# Editing a minibinder against a DUF551 domain protein

A phenylalanine on a strand, two places from a glutamate, was the most distinctive residue of this binding site. It belonged to the target, a DUF551 domain-containing protein from Eubacterium.

Target sequence: MPVQIDMKMPESCEACPFPSYGSHGIFCAAMKRYADIPEDEIWERRADDCPLVETEDRNWHVMADGDLPQKEDQYLVTISANGFVEVLKGFWKHGRMDFINEDGCYFDDLNLVATAWMKWPEPWEGAEK

Starting minibinder: VNMNADFEYLSRAAQDFTMYKQTGDERYLAGYSPKEIRDADREARAYFRANIRYQSRELRRAQ

The two are predicted to dock like this:
């Protein structure tokens, strides 16, 4: 099972806590070997062989923190209502700053409390092959 | 959400599970096996989701 770390994806190897200077370039502790990146490019990008991967499980956006959707689009939404905590699909609308369900009703009008949202998952790539 | 659709048609276990979720009172779960609780949970969640759709249709009908 891969290890997950509570940190933002670094913009570059310079910004990342894992790399260090070694006698043969940039040694990355996450890979336990020298990274495929020239020393003069570490300010601009991550190494081509960088093992870091963002995961969707850590991408819930907490609405109470002011972290609201930026685009009118479909999202997965964690709601709380009547003692239940469920994940529903919702389409974000800027006009009321709320989600609408598949029937066109706002969550607020249904007394559903939206607590967090995340991006709609991409289709499984294998379905194209 | 208003839970006024057909609650009484749920199984007794699902009704009890729903009351547990609404009140936090674990006494509603007394006497049920783990499998019965899982089945009641599934039924209660399905009812909760169906009730959202029912209330949505009522709102759309009312204007």
């Amino acid at each position: 099972m891969p290890v997950q770390i509570d940190m933002k994806m670094p913009e570059s190897c310079e910004a990342c806590p894992f790399p260090s200077y070694g006698s043969h370039g940039i040694f990355c502790a996450a890979m336990k070997r020298y990274a495929d990146i020239p020393e003069d490019e570490i300010w601009e990008r991550r190494a081509d062989d960088c093992p870091l991967v963002e995961t969707e499980d850590r991408n819930w956006h907490v609405m109470a923190d002011g972290d609201l959707p930026q685009k009118e689009d479909q999202y997965l939404v964690t709601i709380s209502a009547n003692g239940f905590v469920e994940v529903l699909k919702g389409f974000w609308k800027h006009g009321r700053m709320d989600f609408i369900n598949e029937d066109g009703c706002y969550f607020d009008d249904l007394n559903l409390v939206a607590t967090a949202w995340m991006k709609w998952p991409e289709p499984w790539e294998g379905a194209e092959k | 959400v208003n839970m006024n659709a057909d609650f009484e048609y749920l199984s007794r276990a699902a009704q009890d599970f729903t009351m547990y979720k609404q009140t936090g009172d674990e006494r509603y779960l007394a006497g049920y096996s783990p499998k019965e609780i899982r089945d009641a949970d599934r039924e209660a969640r399905a009812y909760f989701r169906a009730n959202i759709r029912y209330q949505s249709r009522e709102l759309r009908r009312a204007q």

All structures and changes in binding were computed, and none was confirmed by measurement.

The binder had 63 residues, so every higher number below belongs to the target. Its second helix laid F48 against target I79, A81, F84 and E86, while R45 and R49 formed salt bridges with E86. The first helix reached target G83 and F84, and the N-terminal loop met N82. Each round edited the parent sequence, meaning the best design so far.

## Round 1: M3E and R45F

M3E with R45F was worth a look, because it severely impaired predicted binding. Loop residue M3 had rested on target N82, while R45 had touched F84, hydrogen-bonded to the V85 backbone and paired with E86. The variant could not be placed reliably, leaving the cause unresolved, and was discarded.

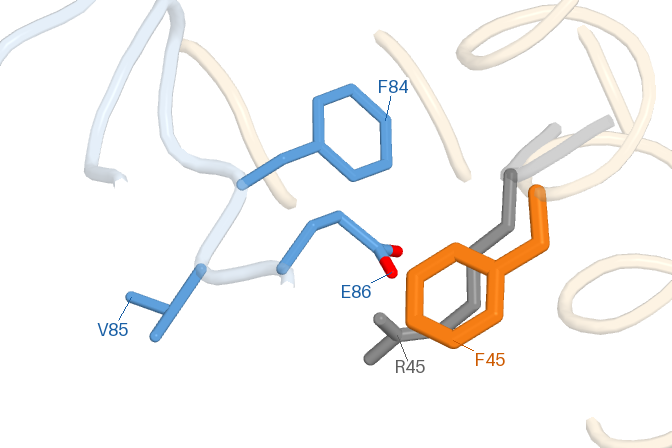
R45F near target F84, V85 and E86, with the variant laid onto the earlier pose (old side chain gray, new orange, target blue). Here and below, any dashes link polar atoms that lie close in one sampled model; only those that persist from model to model count as bonds in the text.

## Round 2: R45V and R49M

Benchmarked against the parent sequence, the R45V/R49M variant ranked far higher for predicted binding. Both second-helix arginines gave up their salt bridges to target E86. Instead, V45 lay against F84 and E86, and M49 against E86 and L88. Exposed salt bridges often barely repay the cost of shedding water, so nonpolar packing may have served better here. Both edits were carried forward.

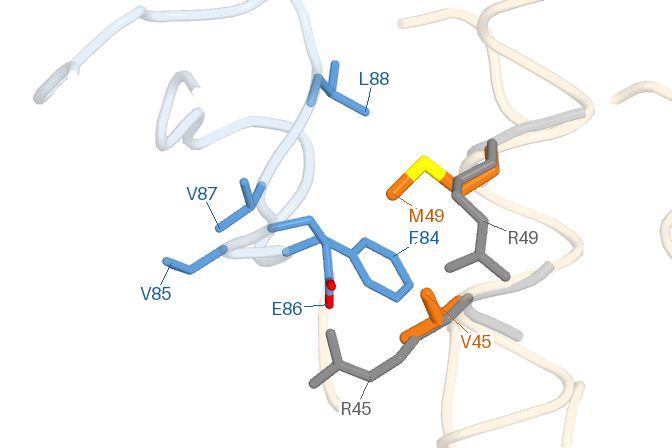
R45V and R49M beside target F84, E86 and L88.

## Round 3: K21F, F48W, Q55G and L59A

In modelled binding, the K21F/F48W/Q55G/L59A variant greatly underperformed the parent sequence. No dependable complex emerged. Tryptophan may have crowded the space F48 filled beside target I79 and A81, or alanine may have forfeited L59's packing against C105, D109 and L110. Glycine also tends to destabilize helices.

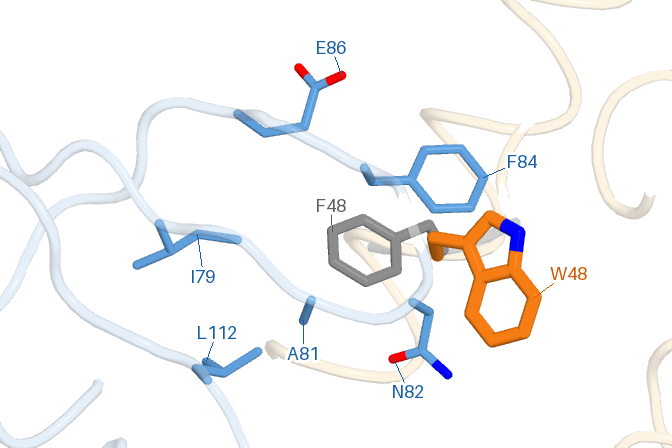
F48W overlaid on the earlier pose, near target I79, A81, F84 and E86.

## Round 4: M3Q, Q22R, R53E and L59S

For the M3Q/Q22R/R53E/L59S variant, predicted affinity declined sharply, and its placement was uncertain. Polar side chains replaced M3, which had touched target N82 and F84, and L59, which had covered C105 and L110. Lost hydrophobic packing was one possible cause, and repulsion between binder E53 and target D103 another.

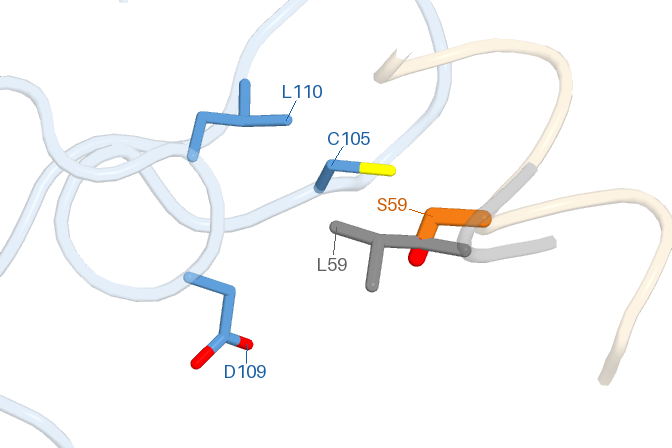
L59S beside target C105, D109 and L110.

## Round 5: V1T, Q22N, A44V and Q55P

With V1T, Q22N, A44V and Q55P, the binder's predicted hold became much looser. V1 had contacted target L112, A44 had met F84 and Q55 had met L110, but the new contacts could not be trusted. Proline lacks a backbone amide hydrogen and may have disrupted the second helix.

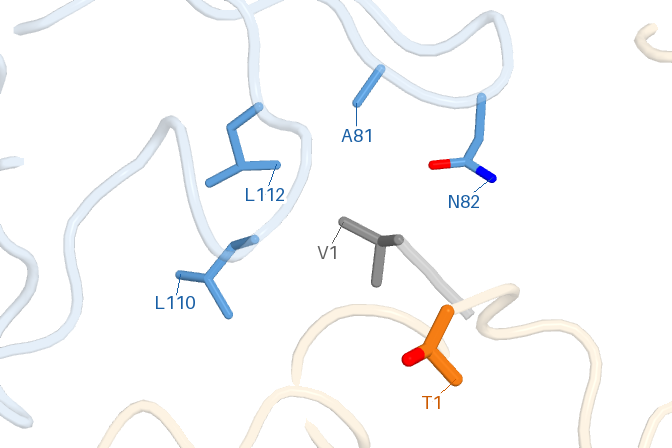
V1T overlaid on the earlier pose, near target N82, L110 and L112.

## Round 6: M3F, Q22N, R53Y and S56T

The M3F/Q22N/R53Y/S56T set merited attention because it greatly weakened computed binding. Binder S56 had hydrogen-bonded to target N101 beside D103 and C105. Threonine kept the hydroxyl but added a branch that might have fitted poorly. Without a credible pose, the new aromatic rings were equally suspect.

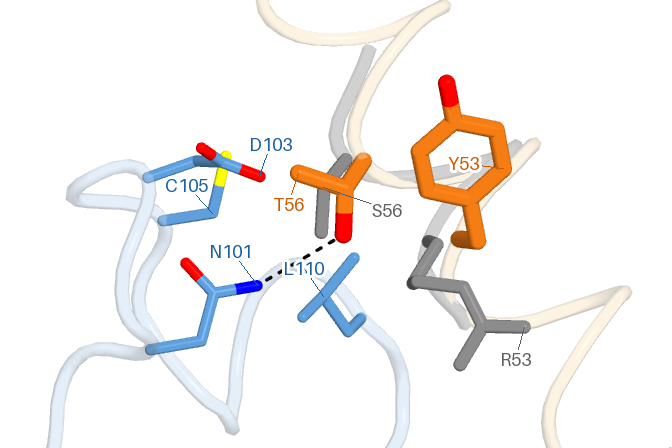
S56T and R53Y near target N101, D103 and C105.

## Round 7: K21L, T23S, V45R and M49R

Against the parent sequence, the K21L/T23S/V45R/M49R variant ranked lower for predicted binding. L21 kept lysine's contacts with target G83 and F84, and position 23 still made no lasting contact. The restored arginines regained their salt bridges to E86, but position 49 lost L88, again suggesting that packing mattered more than charge pairing here.

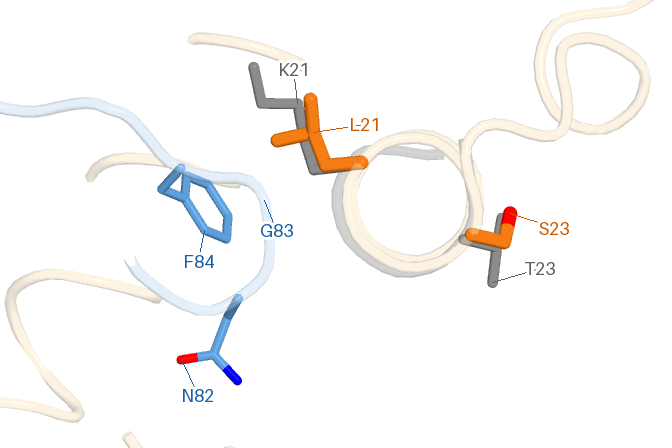
K21L and T23S with target N82, G83 and F84.

## Round 8: N4K, A14G, E26P and Q55N

The N4K/A14G/E26P/Q55N variant outperformed the parent sequence in predicted binding. Loop positions 4 and 26 and first-helix position 14 had no persistent target contact before or after. The shorter N55 only grazed target L110, where Q55 had packed. The contacts did not explain the gain. All four edits joined the parent sequence.

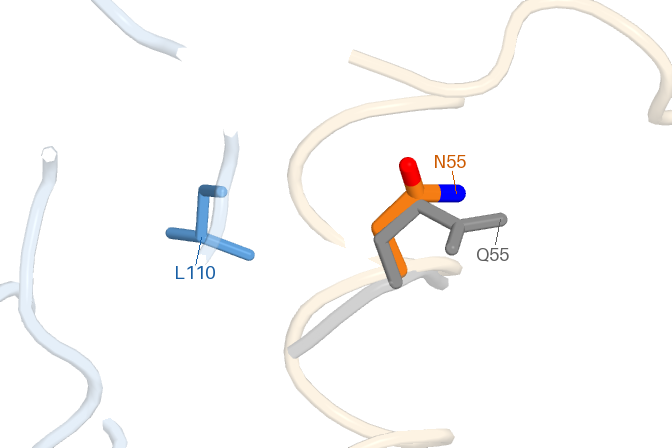
Q55N beside target L110.

## Round 9: F48V and M49S

For the F48V/M49S variant, computed affinity fell steeply. Together, F48 and M49 had covered target I79, A81, F84, E86 and L88. The smaller replacements probably could not span that strand surface, although no reliable structure was available to show it.

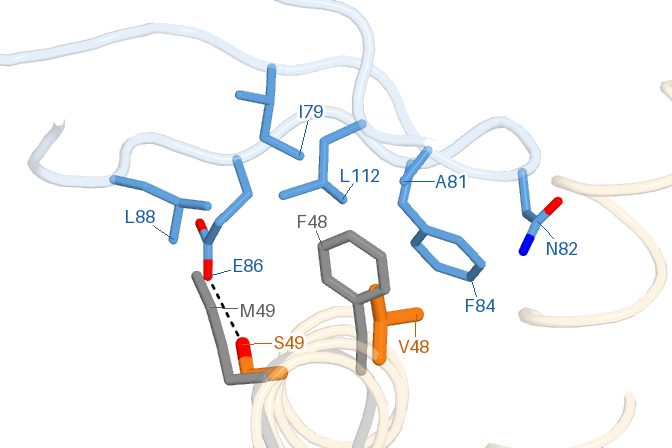
F48V and M49S facing target I79, A81, F84, E86 and L88.

## Round 10: A44Y and S56A

A44Y and S56A left the modelled grip much looser. Y44 still touched target F84, while A56 lay against D103, C105 and L110 but could not hydrogen-bond to N101. Binder M3 and Q22 also lost N82, and K21 lost G83. Either tyrosine's bulk or the missing hydroxyl could have been responsible.

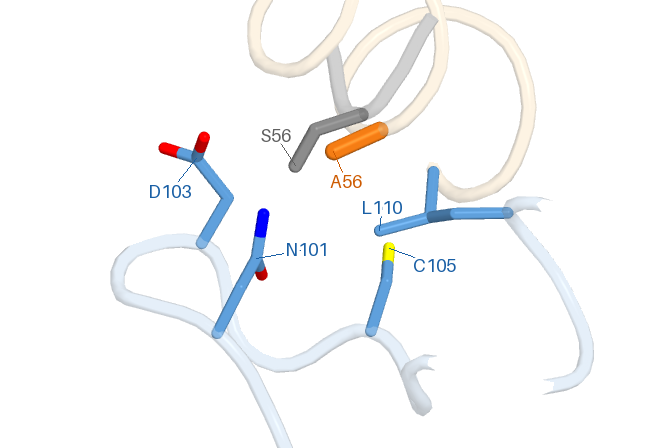
S56A among target N101, D103, C105 and L110.

## Round 11: V45L and M49Y

V45L with M49Y deserved a look, because it impaired predicted binding. L45 retained target F84 and E86, and Y49 retained E86 and L88 while adding a hydrogen bond to E86. However, binder Q22 lost N82, A44 lost F84 and F48 lost E86. The larger side chains may have pushed their neighbours off the target.

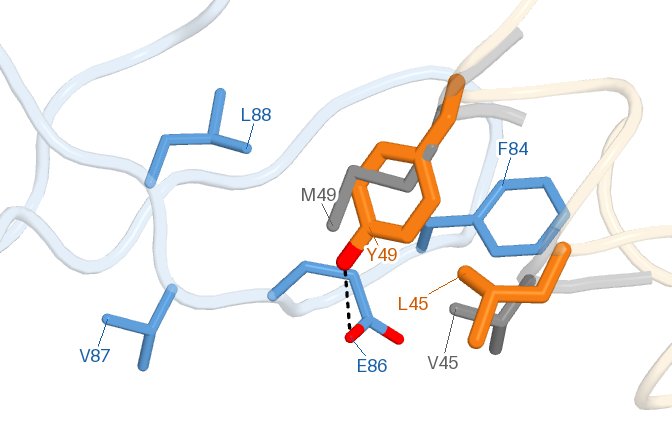
M49Y and V45L beside target F84, E86 and L88.

## Round 12: Q22N and F48V

Compared with the parent sequence, the Q22N/F48V variant ranked far lower for modelled binding. N22 no longer held target N82, and V48 kept only F84 from the ring's broad footprint. Binder V1 lost its contacts too, and new packing by F17, I52 and S56 apparently did not compensate.

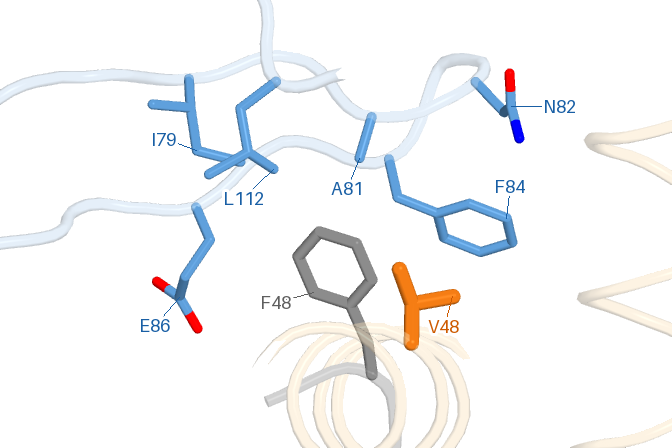
F48V near target I79, A81, F84 and E86.

## Round 13: V1P and R60A

The V1P/R60A variant fell far short of the parent sequence in predicted binding. V1 had made backbone hydrogen bonds to target N82 and L110 and leaned on L112, whereas P1 made no stable contact. A60 merely brushed D103 and C105, losing arginine's hydrogen bond to the D103 backbone. Both ends of the binder seemed less well anchored.

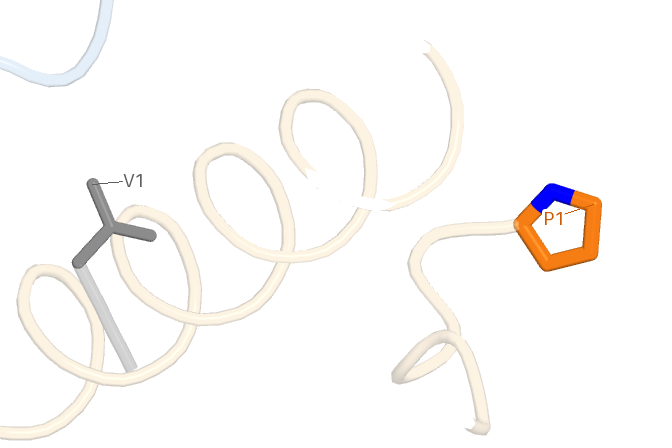
V1P with the old binder laid onto the new pose and no target residue near enough to draw.

## Round 14: K21T, A44Y, N55Y and L59I

For the K21T/A44Y/N55Y/L59I variant, expected affinity dropped sharply. T21 kept target F84 but lost G83, while the other edited positions kept their partners. Binder V1 and M3 both lost N82. The resemblance to round 10 suggested, without proving, that tyrosine at 44 displaced the N-terminal loop.

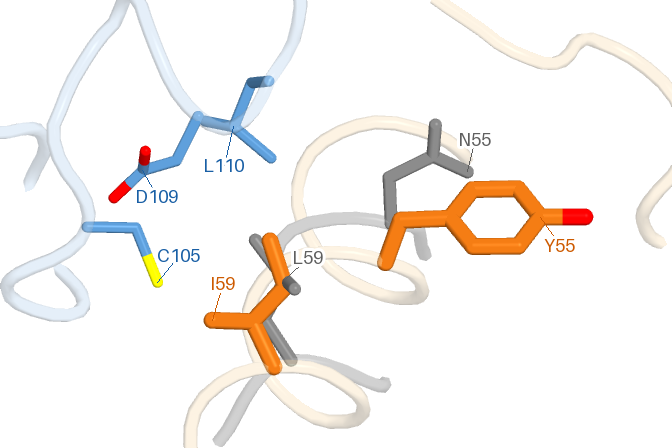
L59I and N55Y beside target C105, D109 and L110.

## Round 15: K21A, V45R, N55Y and R60Y

After K21A, V45R, N55Y and R60Y, the computed hold was far weaker. A21 lost target G83, Y55 only skimmed L110, and Y60 surrendered D103 and scarcely reached C105. R45 recovered its salt bridge to E86 and its hydrogen bond to V85, which evidently did not offset those losses.

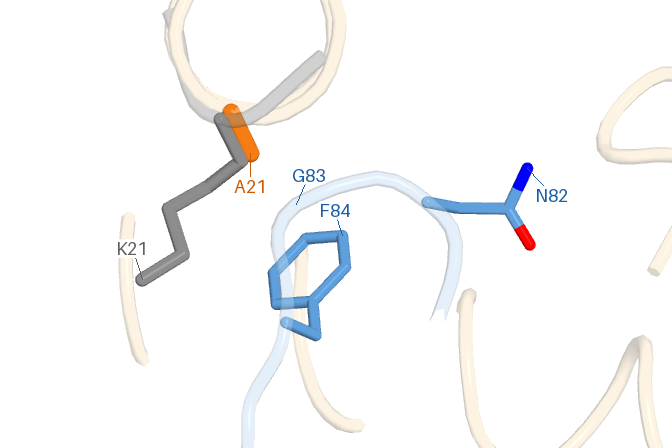
K21A near target N82, G83 and F84.

## Round 16: V1L, A44M, F48M and M49R

The V1L/A44M/F48M/M49R set was of interest because it greatly reduced predicted binding. L1 kept target L112 but lost the backbone hydrogen bonds. M44 and M48 touched only F84, and R49 exchanged L88 for an E86 salt bridge and a hydrogen bond to V87. Hydrophobicity alone seemed insufficient to preserve the contacts at binder positions 1 and 48.

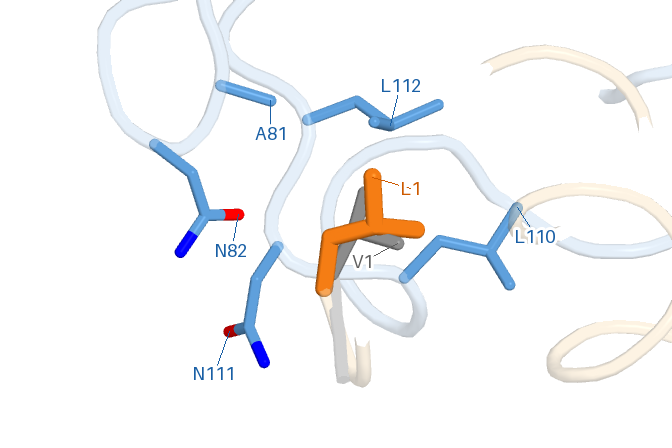
V1L beside target N82, L110 and L112.

## Round 17: I52L and R60K

Set against the parent sequence, the I52L/R60K variant ranked far lower for computed binding. In the second helix, L52 added target L110 to isoleucine's L88 and L112, while K60 lost D103 and settled against G104 and C105. Binder V1 lost its hydrogen bonds and packing, so even these conservative edits appeared to shift the interface.

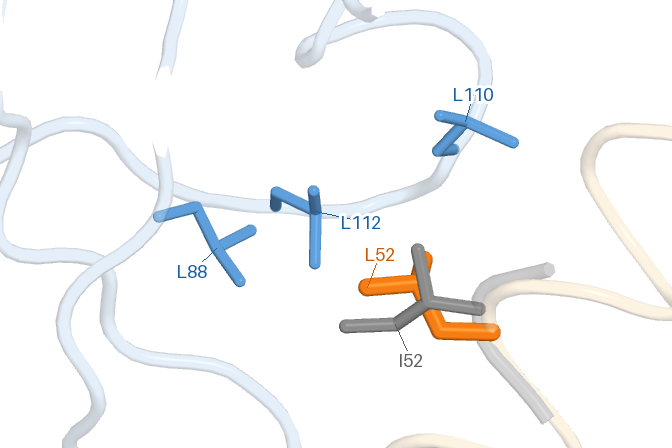
I52L among target L88, L110 and L112.

## Round 18: V45A and I52L

In predicted binding, the V45A/I52L variant trailed the parent sequence by a wide margin. A45 hardly reached target F84 and E86. L52 again gained L110, and binder V1 again let go. This repetition implicated leucine's different branching, although I52L was never tested alone.

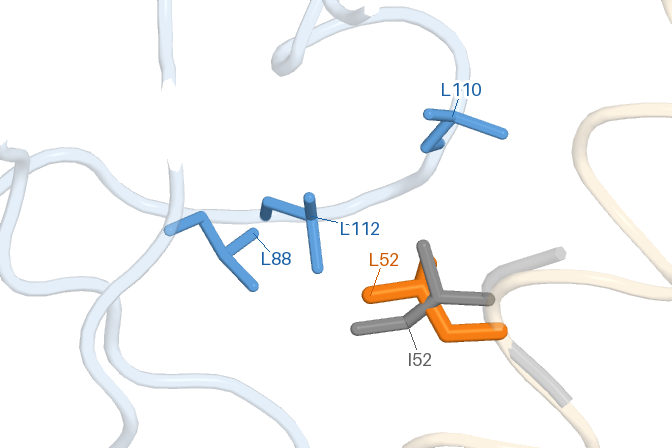
I52L with target L88, L110 and L112.

## Round 19: V1N and F48Y

For the V1N/F48Y variant, modelled affinity declined greatly, and no trustworthy arrangement was found. Asparagine put a polar group where valine had met target L112, and tyrosine added a hydroxyl to the ring that had faced I79 and A81. Either might have been costly to bury.

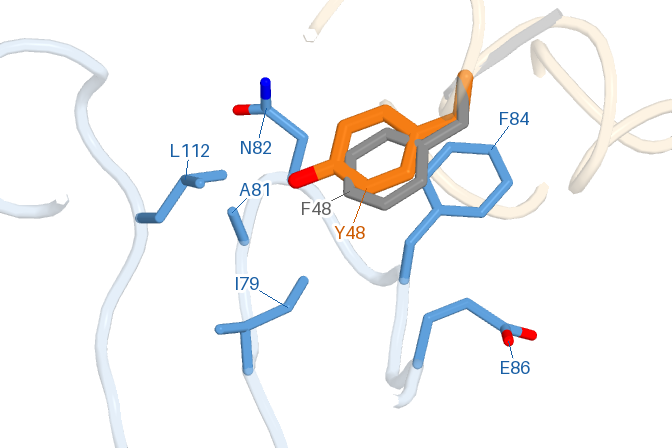
F48Y overlaid on the earlier pose, near target I79, A81, F84 and E86.

## The design carrying N4K, A14G, E26P, R45V, R49M and Q55N

The best design was the round 8 variant, which included the round 2 edits. Its predicted binding was far better than that of the starting design, and its interface was modelled with confidence.

Final sequence: VNMKADFEYLSRAGQDFTMYKQTGDPRYLAGYSPKEIRDADREAVAYFMANIRYNSRELRRAQ

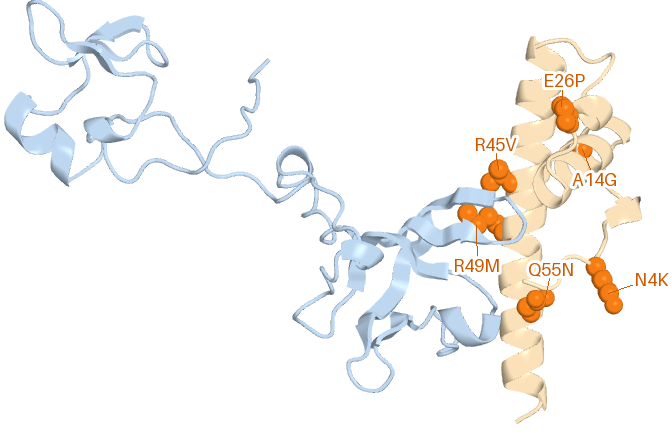
The final complex, with the target pale blue, the binder pale orange and side chains that differ from the start as orange spheres.

The predictions favored a closely fitted nonpolar face against the target's strands. On the binder, this meant phenylalanine at 48 over target I79, A81, F84 and E86, a small alanine at 44 and valine at 45 beside F84, methionine at 49 reaching L88, and isoleucine at 52 against L88 and L112.

Around that core, the favored design kept V1 bonded through its backbone to target N82 and L110, with M3, K21 and Q22 gathered around N82 to F84. Farther along the second helix, it offered a serine hydroxyl at 56 to N101, leucine at 59 to C105 and L110, and arginine at 60 to the D103 backbone.

Because edits always came in groups, these preferences remained inferences. The predictions argued against arginines at 45 and 49 despite the nearby glutamate, bulk at 44, small residues at 59, substitutes for F48 or I52, and changes that dislodged the binder's N terminus.